Biochemist: The target is a SiaC family regulatory phosphoprotein domain-containing protein from a Crocinitomicaceae bacterium: MLEHFTHKGDVKSPNIILDPAGVMEFQGRSLPENAKEIFTPVFEWMNKYSENPAQTTDINFKLEYFNTTSSKMIFEVLKIAESLIKDGHKVNLNWHYEREDPDLKDEGVLISSNLDVELNFVEIDEFDFDHF

The starting nanobody, numbered sequentially, is: DVQLVESGGGLVQAGGSLGLSCAASGTISNALLYGWYRQAPGKQREMVATSFSHGRTFYADSAKGRFTISRDNAKNTVYLQMNSLKPEDTAVYYCNYDVVGEDFDVEDYWGQGTQVTVSS

The two are predicted to dock like this:
């Protein structure tokens, strides 16, 4: 049985919540020196999830800043999502960005440009995180 | 490369105040964030204060209301004003910058630390 996964974020690392019911959240900022260390358990969880996924998978990116190593990790998350889509599962990829930060939207376009996925861009006024 | 040099540490009595400075060498016109961390003996390094260049500032719960982070952009210097100091604040304090580099990657810089000792 696949269990709920959490990683508690801080000022430089994202809050991550992965629910076997098909809701996945990446929140805050991702500026760690070693993003792979944070994301490797995420990839392991998502690969196991992919063996018996929920009918609909909603992946929410709510990241106001991220570094290049984190963008590579986000690309790997999108590759797993692409695999789910190609297997015939419904996946919603929701990329949140602030109205005043169109560069963040452009980063989403760039990261996904070599994948057969479509991001749903969600414009917001301001990120509001209860913690970091 | 950016070199960070902390100063202002020392011995202070409980209830006292201390100001830390962190001077950065080289050009830091493109800093993303700056901050202060501390490490007490036998404990993990912990965030004390972090400020993003676009205004958002975070403090650890243990520092809120007592510590104030600030920056002089012209001098490439970051400050930490510490008031109402407690023995629990005893630690080596490190300054930190994250900087957007030439290829738009984010680079993480740390000082070598300055000792703060608060006597009871």
């Amino acid at each position: 049985m696949l269990e709920h996964f959490t990683h508690k974020g801080d000022v430089k690392s994202p809050n991550i919540i992965l629910d076997p019911a098909g809701v996945m959240e990446f929140q805050g900022r991702s500026l760690p020196e070693n993003a792979k260390e944070i994301f490797t358990p995420v990839f392991e969880w998502m690969n196991k999830y992919s063996e018996n996924p929920a009918q609909t998978t909603d992946i929410n990116f709510k990241l106001e800043y991220f570094n290049t190593t984190s963008s590579k990790m986000i690309f790997e998350v999108l590759k797993i999502a692409e695999s789910l889509i190609k297997d015939g599962h419904k996946v919603n990829l929701n990329w949140h960005y602030e109205r005043e930060d169109p560069d963040l939207k452009d980063e989403g376009v760039l990261i996904s440009s070599n994948l057969d996925v479509e991001l749903n861009f969600v414009e917001i006024d301001e990120f509001d995180f209860d913690h970091f | 490369d950016v070199q960070l040099v902390e100063s202002g540490g020392g011995l202070v009595q409980a209830g006292g105040s201390l100001g830390l400075s962190c001077a950065a060498s080289g050009t830091i016109s493109n800093a993303l964030l700056y901050g202060w961390y501390r490490q007490a003996p036998g404990k993990q390094r912990e965030m004390v204060a972090t400020s993003f260049s676009h205004g958002r500032t975070f403090y650890a719960d243990s520092a809120k209301g007592r510590f104030t982070i600030s920056r002089d952009n012209a001098k490439n210097t970051v400050y930490l004003q510490m008031n109402s100091l407690k023995p629990e604040d005893t630690a080596v304090y490190y300054c930190n910058y994250d900087v957007v580099g030439e290829d738009f990657d984010v680079e993480d810089y740390w000082g070598q630390g300055t000792q703060v000792t608060v006597s009871s």

Structural biologist: All the structures and effects we discuss come from computation, and none from experiment.

Biochemist: What happens with F58W, in the binder's CDR2?

Structural biologist: Phe58 rests against the target's Val11 and Phe132. The mutation is predicted to impair binding, so the starting design remains the parent. The mutant has no reliable pose, but the larger indole may not fit where a phenyl ring does.

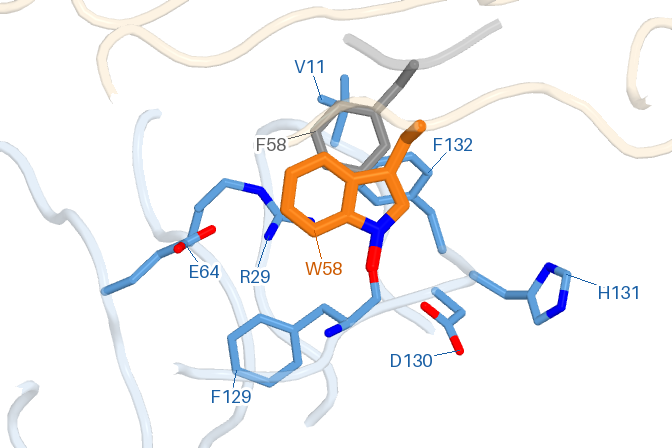
F58W, with the old side chain in gray, the new one in orange and target residues, including Val11, Arg29 and Phe132, in blue. The close-ups each come from a single predicted structure, whose polar contacts are dashed; the text goes by what most predictions agree on, which may be fewer bonds.

Biochemist: And L32F, in CDR1?

Structural biologist: Leu32 lies against Leu31 and Tyr65 of the target. Predicted binding is weaker with phenylalanine, and the model cannot place this mutant with confidence. A rigid, flat ring may suit that hydrophobic patch less well than leucine's shape does.

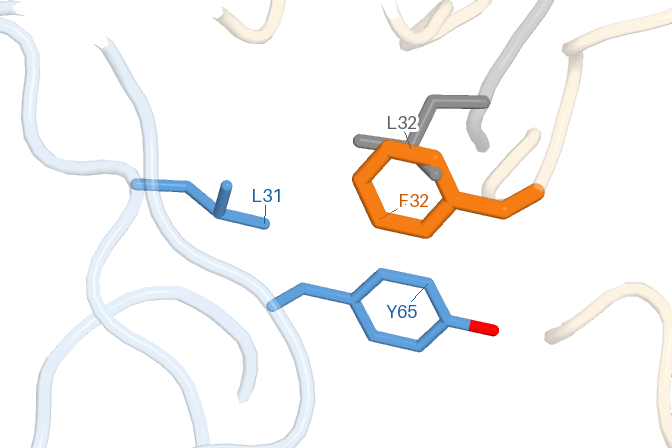
L32F beside target Leu31 and Tyr65.

Biochemist: What about V100E, in CDR3?

Structural biologist: Val100 has no consistent contact with the target. The predicted effect is strongly positive, and this mutant becomes the parent. Glu100 hydrogen-bonds to both the side chain and the backbone of target Thr68, a helical residue just after a loop. Backbone NH groups at the start of a helix make good partners for a carboxylate, which may explain the gain. Other contacts shift too: binder Phe104 now meets Thr68 and Phe52 meets Val11, while Leu32 leaves Tyr65 and Val106 leaves Asn67.

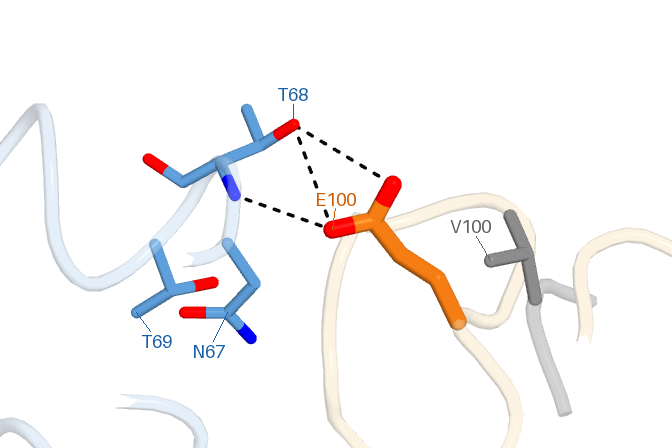
V100E near target Asn67, Thr68 and Thr69, with the old binder laid onto the new pose.

Biochemist: How does R56L fare in CDR2?

Structural biologist: Arg56 leans on the target's Glu64 and forms salt bridges with it and with Glu98. The mutant underperforms badly in silico. No dependable pose emerges, but leucine cannot pair with either carboxylate, so I suspect this acidic patch needs a positive partner.

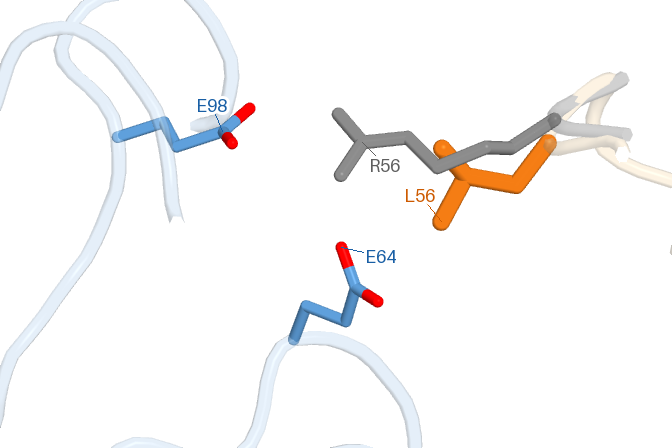
R56L with target Glu64 and Glu98, the mutant laid onto the parent's pose.

Biochemist: What does F104Y do in CDR3?

Structural biologist: Phe104 sits against target Thr68, and its backbone hydrogen-bonds to Thr69. Predicted binding is essentially unchanged, so the parent stays. Tyrosine keeps both contacts, and its hydroxyl apparently finds nothing useful to add.

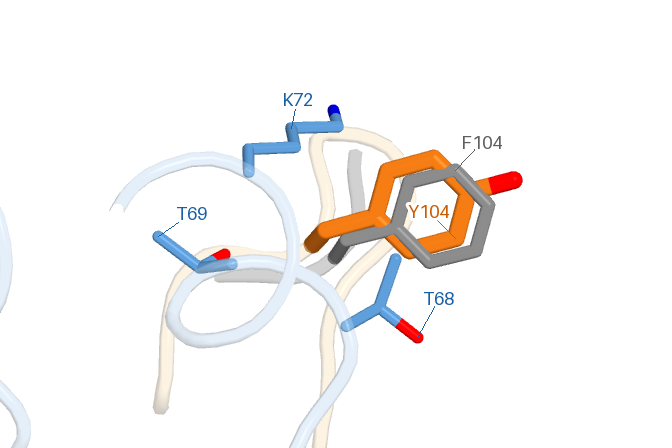
F104Y beside target Thr68, Thr69 and Lys72.

Biochemist: And D98E, also in the binder's CDR3?

Structural biologist: Asp98 lies against the target's Lys12 and makes a salt bridge with it. Glutamate is predicted to impair binding severely, and the mutant's placement is uncertain. Since the charge is the same, geometry probably matters: an extra methylene could push the carboxylate out of position.

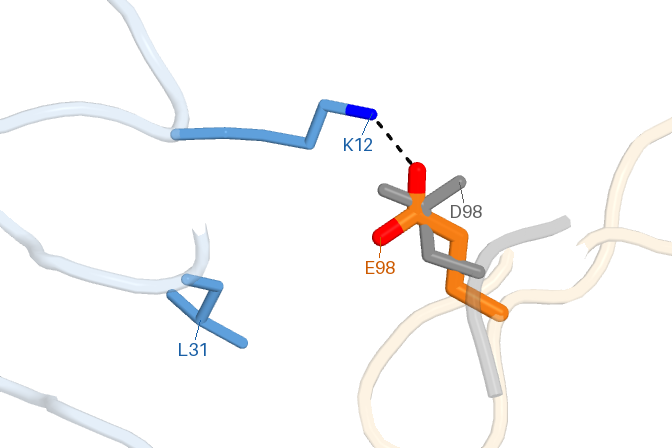
D98E near target Lys12 and Leu31.

Biochemist: What about D98K at the same position?

Structural biologist: It replaces that same partner of target Lys12, and the predicted effect is strongly negative. Again there is no trustworthy pose to inspect. Lysine is longer than aspartate and would put a positive charge beside another, so repulsion may compound a poor fit.

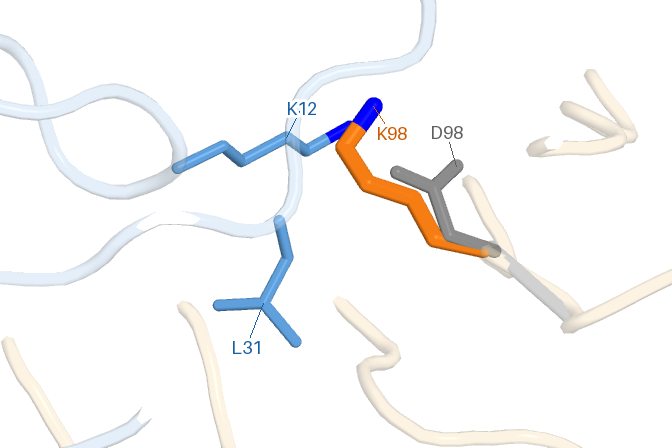
D98K near target Lys12 and Leu31, the mutant laid onto the parent's pose.

Biochemist: How does L32R compare with the parent?

Structural biologist: In this parent, binder Leu32 touches only the target's Leu31. Predicted binding is much weaker with arginine, and the complex does not settle into a convincing arrangement. A long, charged side chain is presumably a poor substitute in a small hydrophobic contact.

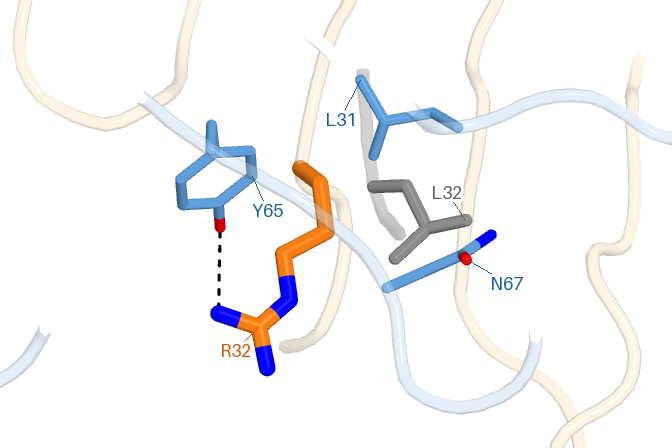
L32R among target Leu31, Tyr65 and Asn67.

Biochemist: What happens with F104G?

Structural biologist: This removes the ring resting on target Thr68, from a residue whose backbone bonds to Thr69. The mutation is predicted to improve binding greatly, and the mutant becomes the parent, carrying V100E along. The Gly104 backbone hydrogen-bonds to Asn67 and Thr69, including a main-chain to main-chain bond with Thr69. Binder Asp105 also gains hydrogen bonds to Thr69 and Val106 reaches Leu31, though His54 loses a hydrogen bond to Tyr65. Glycine's small size and flexibility probably let CDR3 settle closer to the helix than either aromatic residue allows.

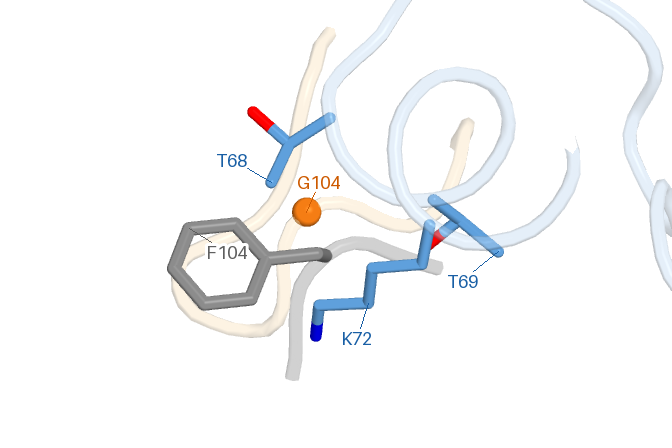
F104G beside target Thr68, Thr69 and Lys72.

Biochemist: And L33F, in CDR1?

Structural biologist: Leu33 sits against the target's Lys12. In silico, the mutant underperforms by a wide margin. The ring touches more of the target, namely Val11, Lys12, Arg29 and Leu31, but its neighbors lose contacts: binder Leu32 with Leu31, Tyr37 with Lys12, and Phe52 with Val11. Binder Arg56 also ends up near the like-charged Arg29. The extra bulk seems to disturb the surrounding fit by more than it contributes.

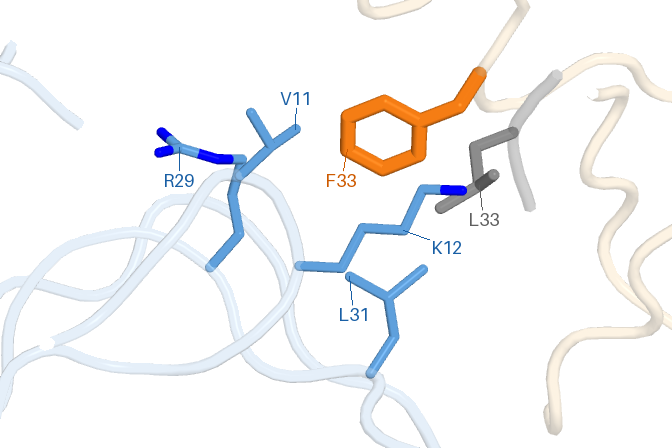
L33F among target Val11, Lys12, Arg29 and Leu31.

Biochemist: What does L32V do?

Structural biologist: It shortens the binder side chain that meets target Leu31. The predicted effect is large and negative. Val32 touches Tyr65 instead, Leu33 takes up contact with Leu31, and binder Val106 loses the target's Pro32 and Glu33. Valine keeps the hydrophobic character, so leucine's length and shape seem to matter as well.

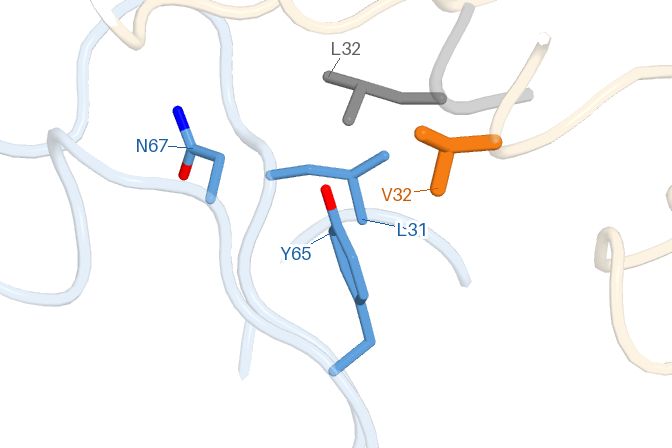
L32V near target Leu31, Tyr65 and Asn67.

Biochemist: What about N96F, at the base of CDR3?

Structural biologist: Asn96 hydrogen-bonds to target Lys12. Predicted binding is far weaker for the mutant. Phe96 makes no lasting contact with the target, and the framework's Tyr37 loses its contact with Lys12 too. The lysine's amino group probably needs the acceptor that asparagine supplies and a phenyl ring lacks.

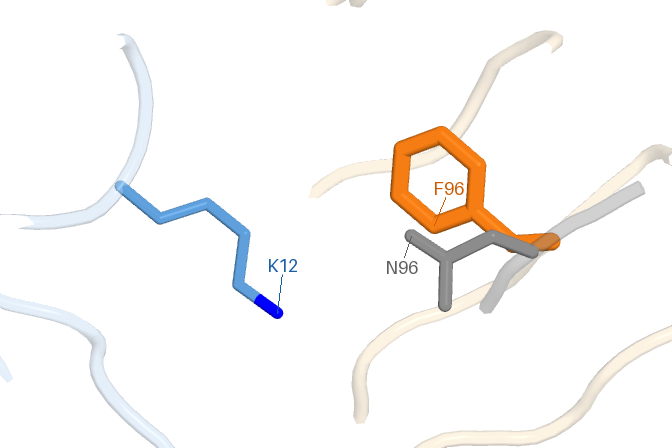
N96F with target Lys12.

Biochemist: And V106L, further along CDR3?

Structural biologist: Val106 nestles among the target's Leu31, Pro32, Glu33 and Asn67. Leucine is predicted to impair binding substantially. It keeps only Leu31, while in the framework Tyr37 loses Lys12 and Met47 loses Val11 and Phe132. I infer that the spot fits a compact side chain, and that a longer one shifts the whole binder.

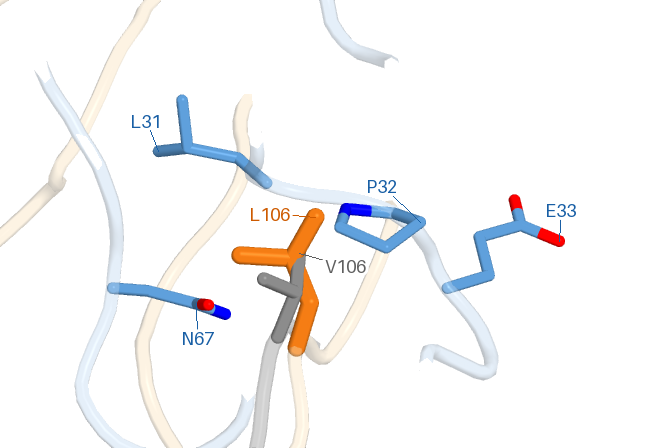
V106L among target Leu31, Pro32, Glu33 and Asn67.

Biochemist: How does D98I fare?

Structural biologist: In the current parent, binder Asp98 still forms its salt bridge with target Lys12. This mutant underperforms in silico. Ile98 touches the lysine but cannot pair with its charge, and binder Leu33 loses Lys12 while Met47 loses Val11 and Phe132. Together with the glutamate and lysine mutants, this suggests the position needs both a negative charge and a short reach.

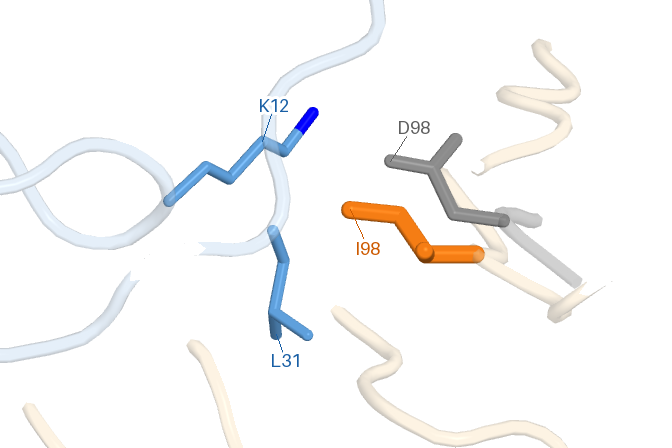
D98I near target Lys12 and Leu31.

Biochemist: What happens with D103T, in CDR3?

Structural biologist: Asp103 only grazes the target's Thr69 and Lys72. The predicted effect is neutral, and the parent is kept. Threonine is just as peripheral, so the aspartate's charge seems to contribute little here.

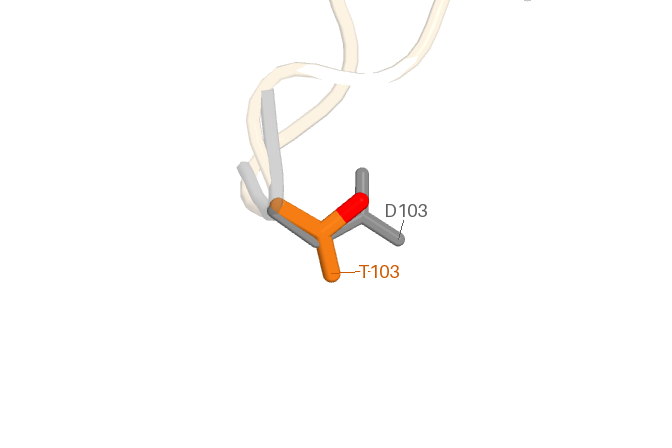
D103T, with no target residue close enough to be drawn.

Biochemist: And E100T?

Structural biologist: Glu100 holds the side chain and backbone of target Thr68 through hydrogen bonds. Predicted binding falls sharply with threonine. Thr100 has no stable contact with the target, and binder Gly104 loses its bond to Asn67 and its main-chain pairing with Thr69. Like valine, threonine is short and uncharged, so glutamate's reach and carboxylate probably anchor this part of the loop.

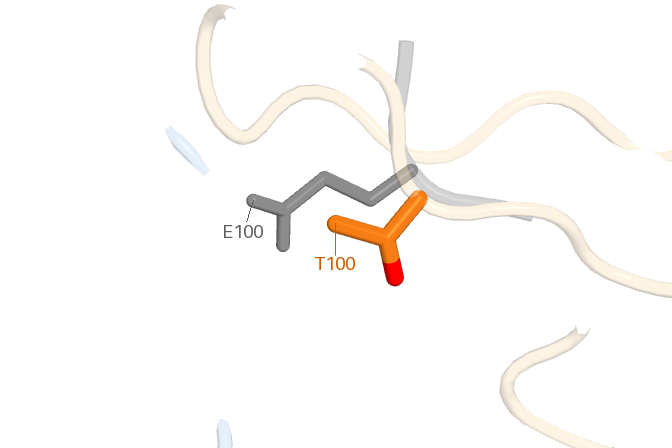
E100T, with the old binder laid onto the new pose and no target residue close enough to be drawn.

Biochemist: What about D103N?

Structural biologist: It swaps the acid at the fringe of target Thr69 and Lys72 for an amide. The mutant performs about as well as the parent in silico, and is not carried forward. Asn103 only brushes the same residues, which again points to a tolerant position.

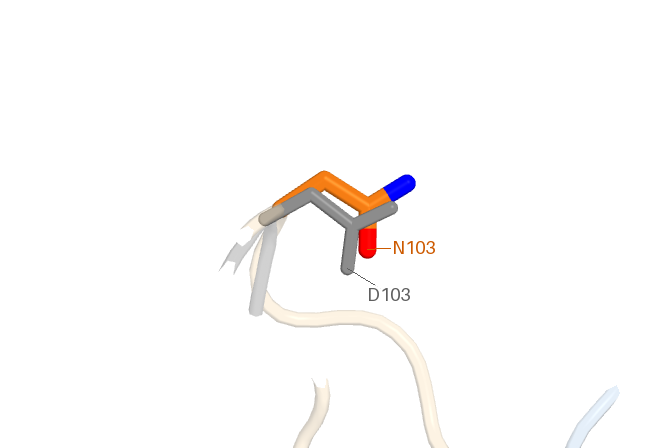
D103N, with no target residue near enough to be shown.

Biochemist: What does L32N do?

Structural biologist: It puts a polar side chain where binder Leu32 meets target Leu31. The mutation is predicted to impair binding heavily. Asn32 forms a hydrogen bond to Tyr65 but gives up Leu31, and the framework contacts of Tyr37 and Met47 are lost. The new bond apparently cannot make up for leucine's hydrophobic fit.

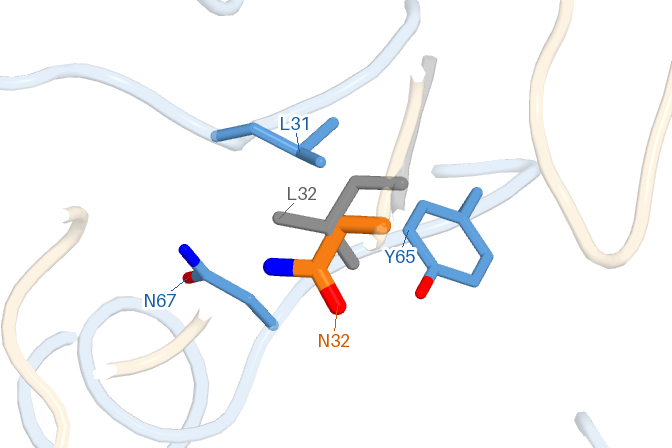
L32N near target Leu31, Tyr65 and Asn67.

Biochemist: Which design comes out best overall?

Structural biologist: The one carrying V100E and F104G. Its predicted binding is far stronger than the starting design's, and its interface is modelled with confidence. Its sequence is: DVQLVESGGGLVQAGGSLGLSCAASGTISNALLYGWYRQAPGKQREMVATSFSHGRTFYADSAKGRFTISRDNAKNTVYLQMNSLKPEDTAVYYCNYDVEGEDGDVEDYWGQGTQVTVSS

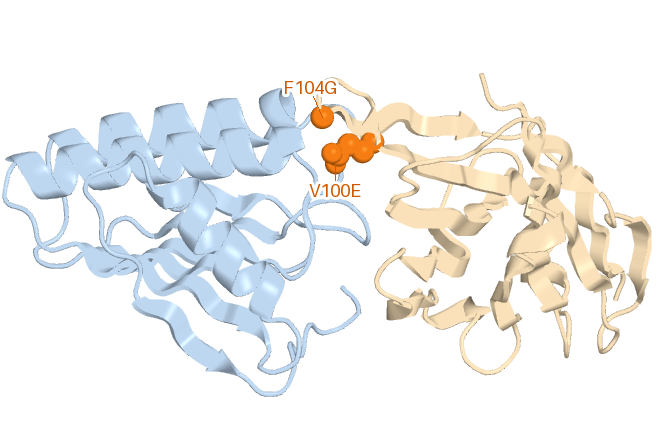
The final complex, with the target in pale blue, the binder in pale orange and the side chains that differ from the start as orange spheres.

Biochemist: So what does this target want from a binder?

Structural biologist: The predictions favor hydrogen-bonding partners for the target's Asn67, Thr68 and Thr69. That means a long acidic side chain at binder position 100 and glycine at 104, whose backbone bonds to the target alongside Asp105. They also favor surrounding target Lys12 with the binder's short acidic Asp98 and hydrogen-bond acceptor Asn96, supported by Asp108, Leu33 and Tyr37. The acidic patch of target Glu64, Glu98 and Glu126 is best met by a positive charge, as in binder Arg56.

The hydrophobic contacts appear to depend on size. The predictions favor leucine at binder positions 32 and 33, valine at 106, and phenylalanine at 58 against target Val11 and Phe132. Binder Met47 and Phe52 add to the packing, though no mutant tests them. Position 103 accepts the small polar replacements tried, without gain.

The changes to avoid, by these predictions, are enlarging the well-fitted hydrophobic residues, shortening position 32 or making it polar, lengthening Asp98, and removing the polar or charged groups at 56, 96, 98 and 100. An added contact is unlikely to help if the neighboring residues lose theirs to make room for it.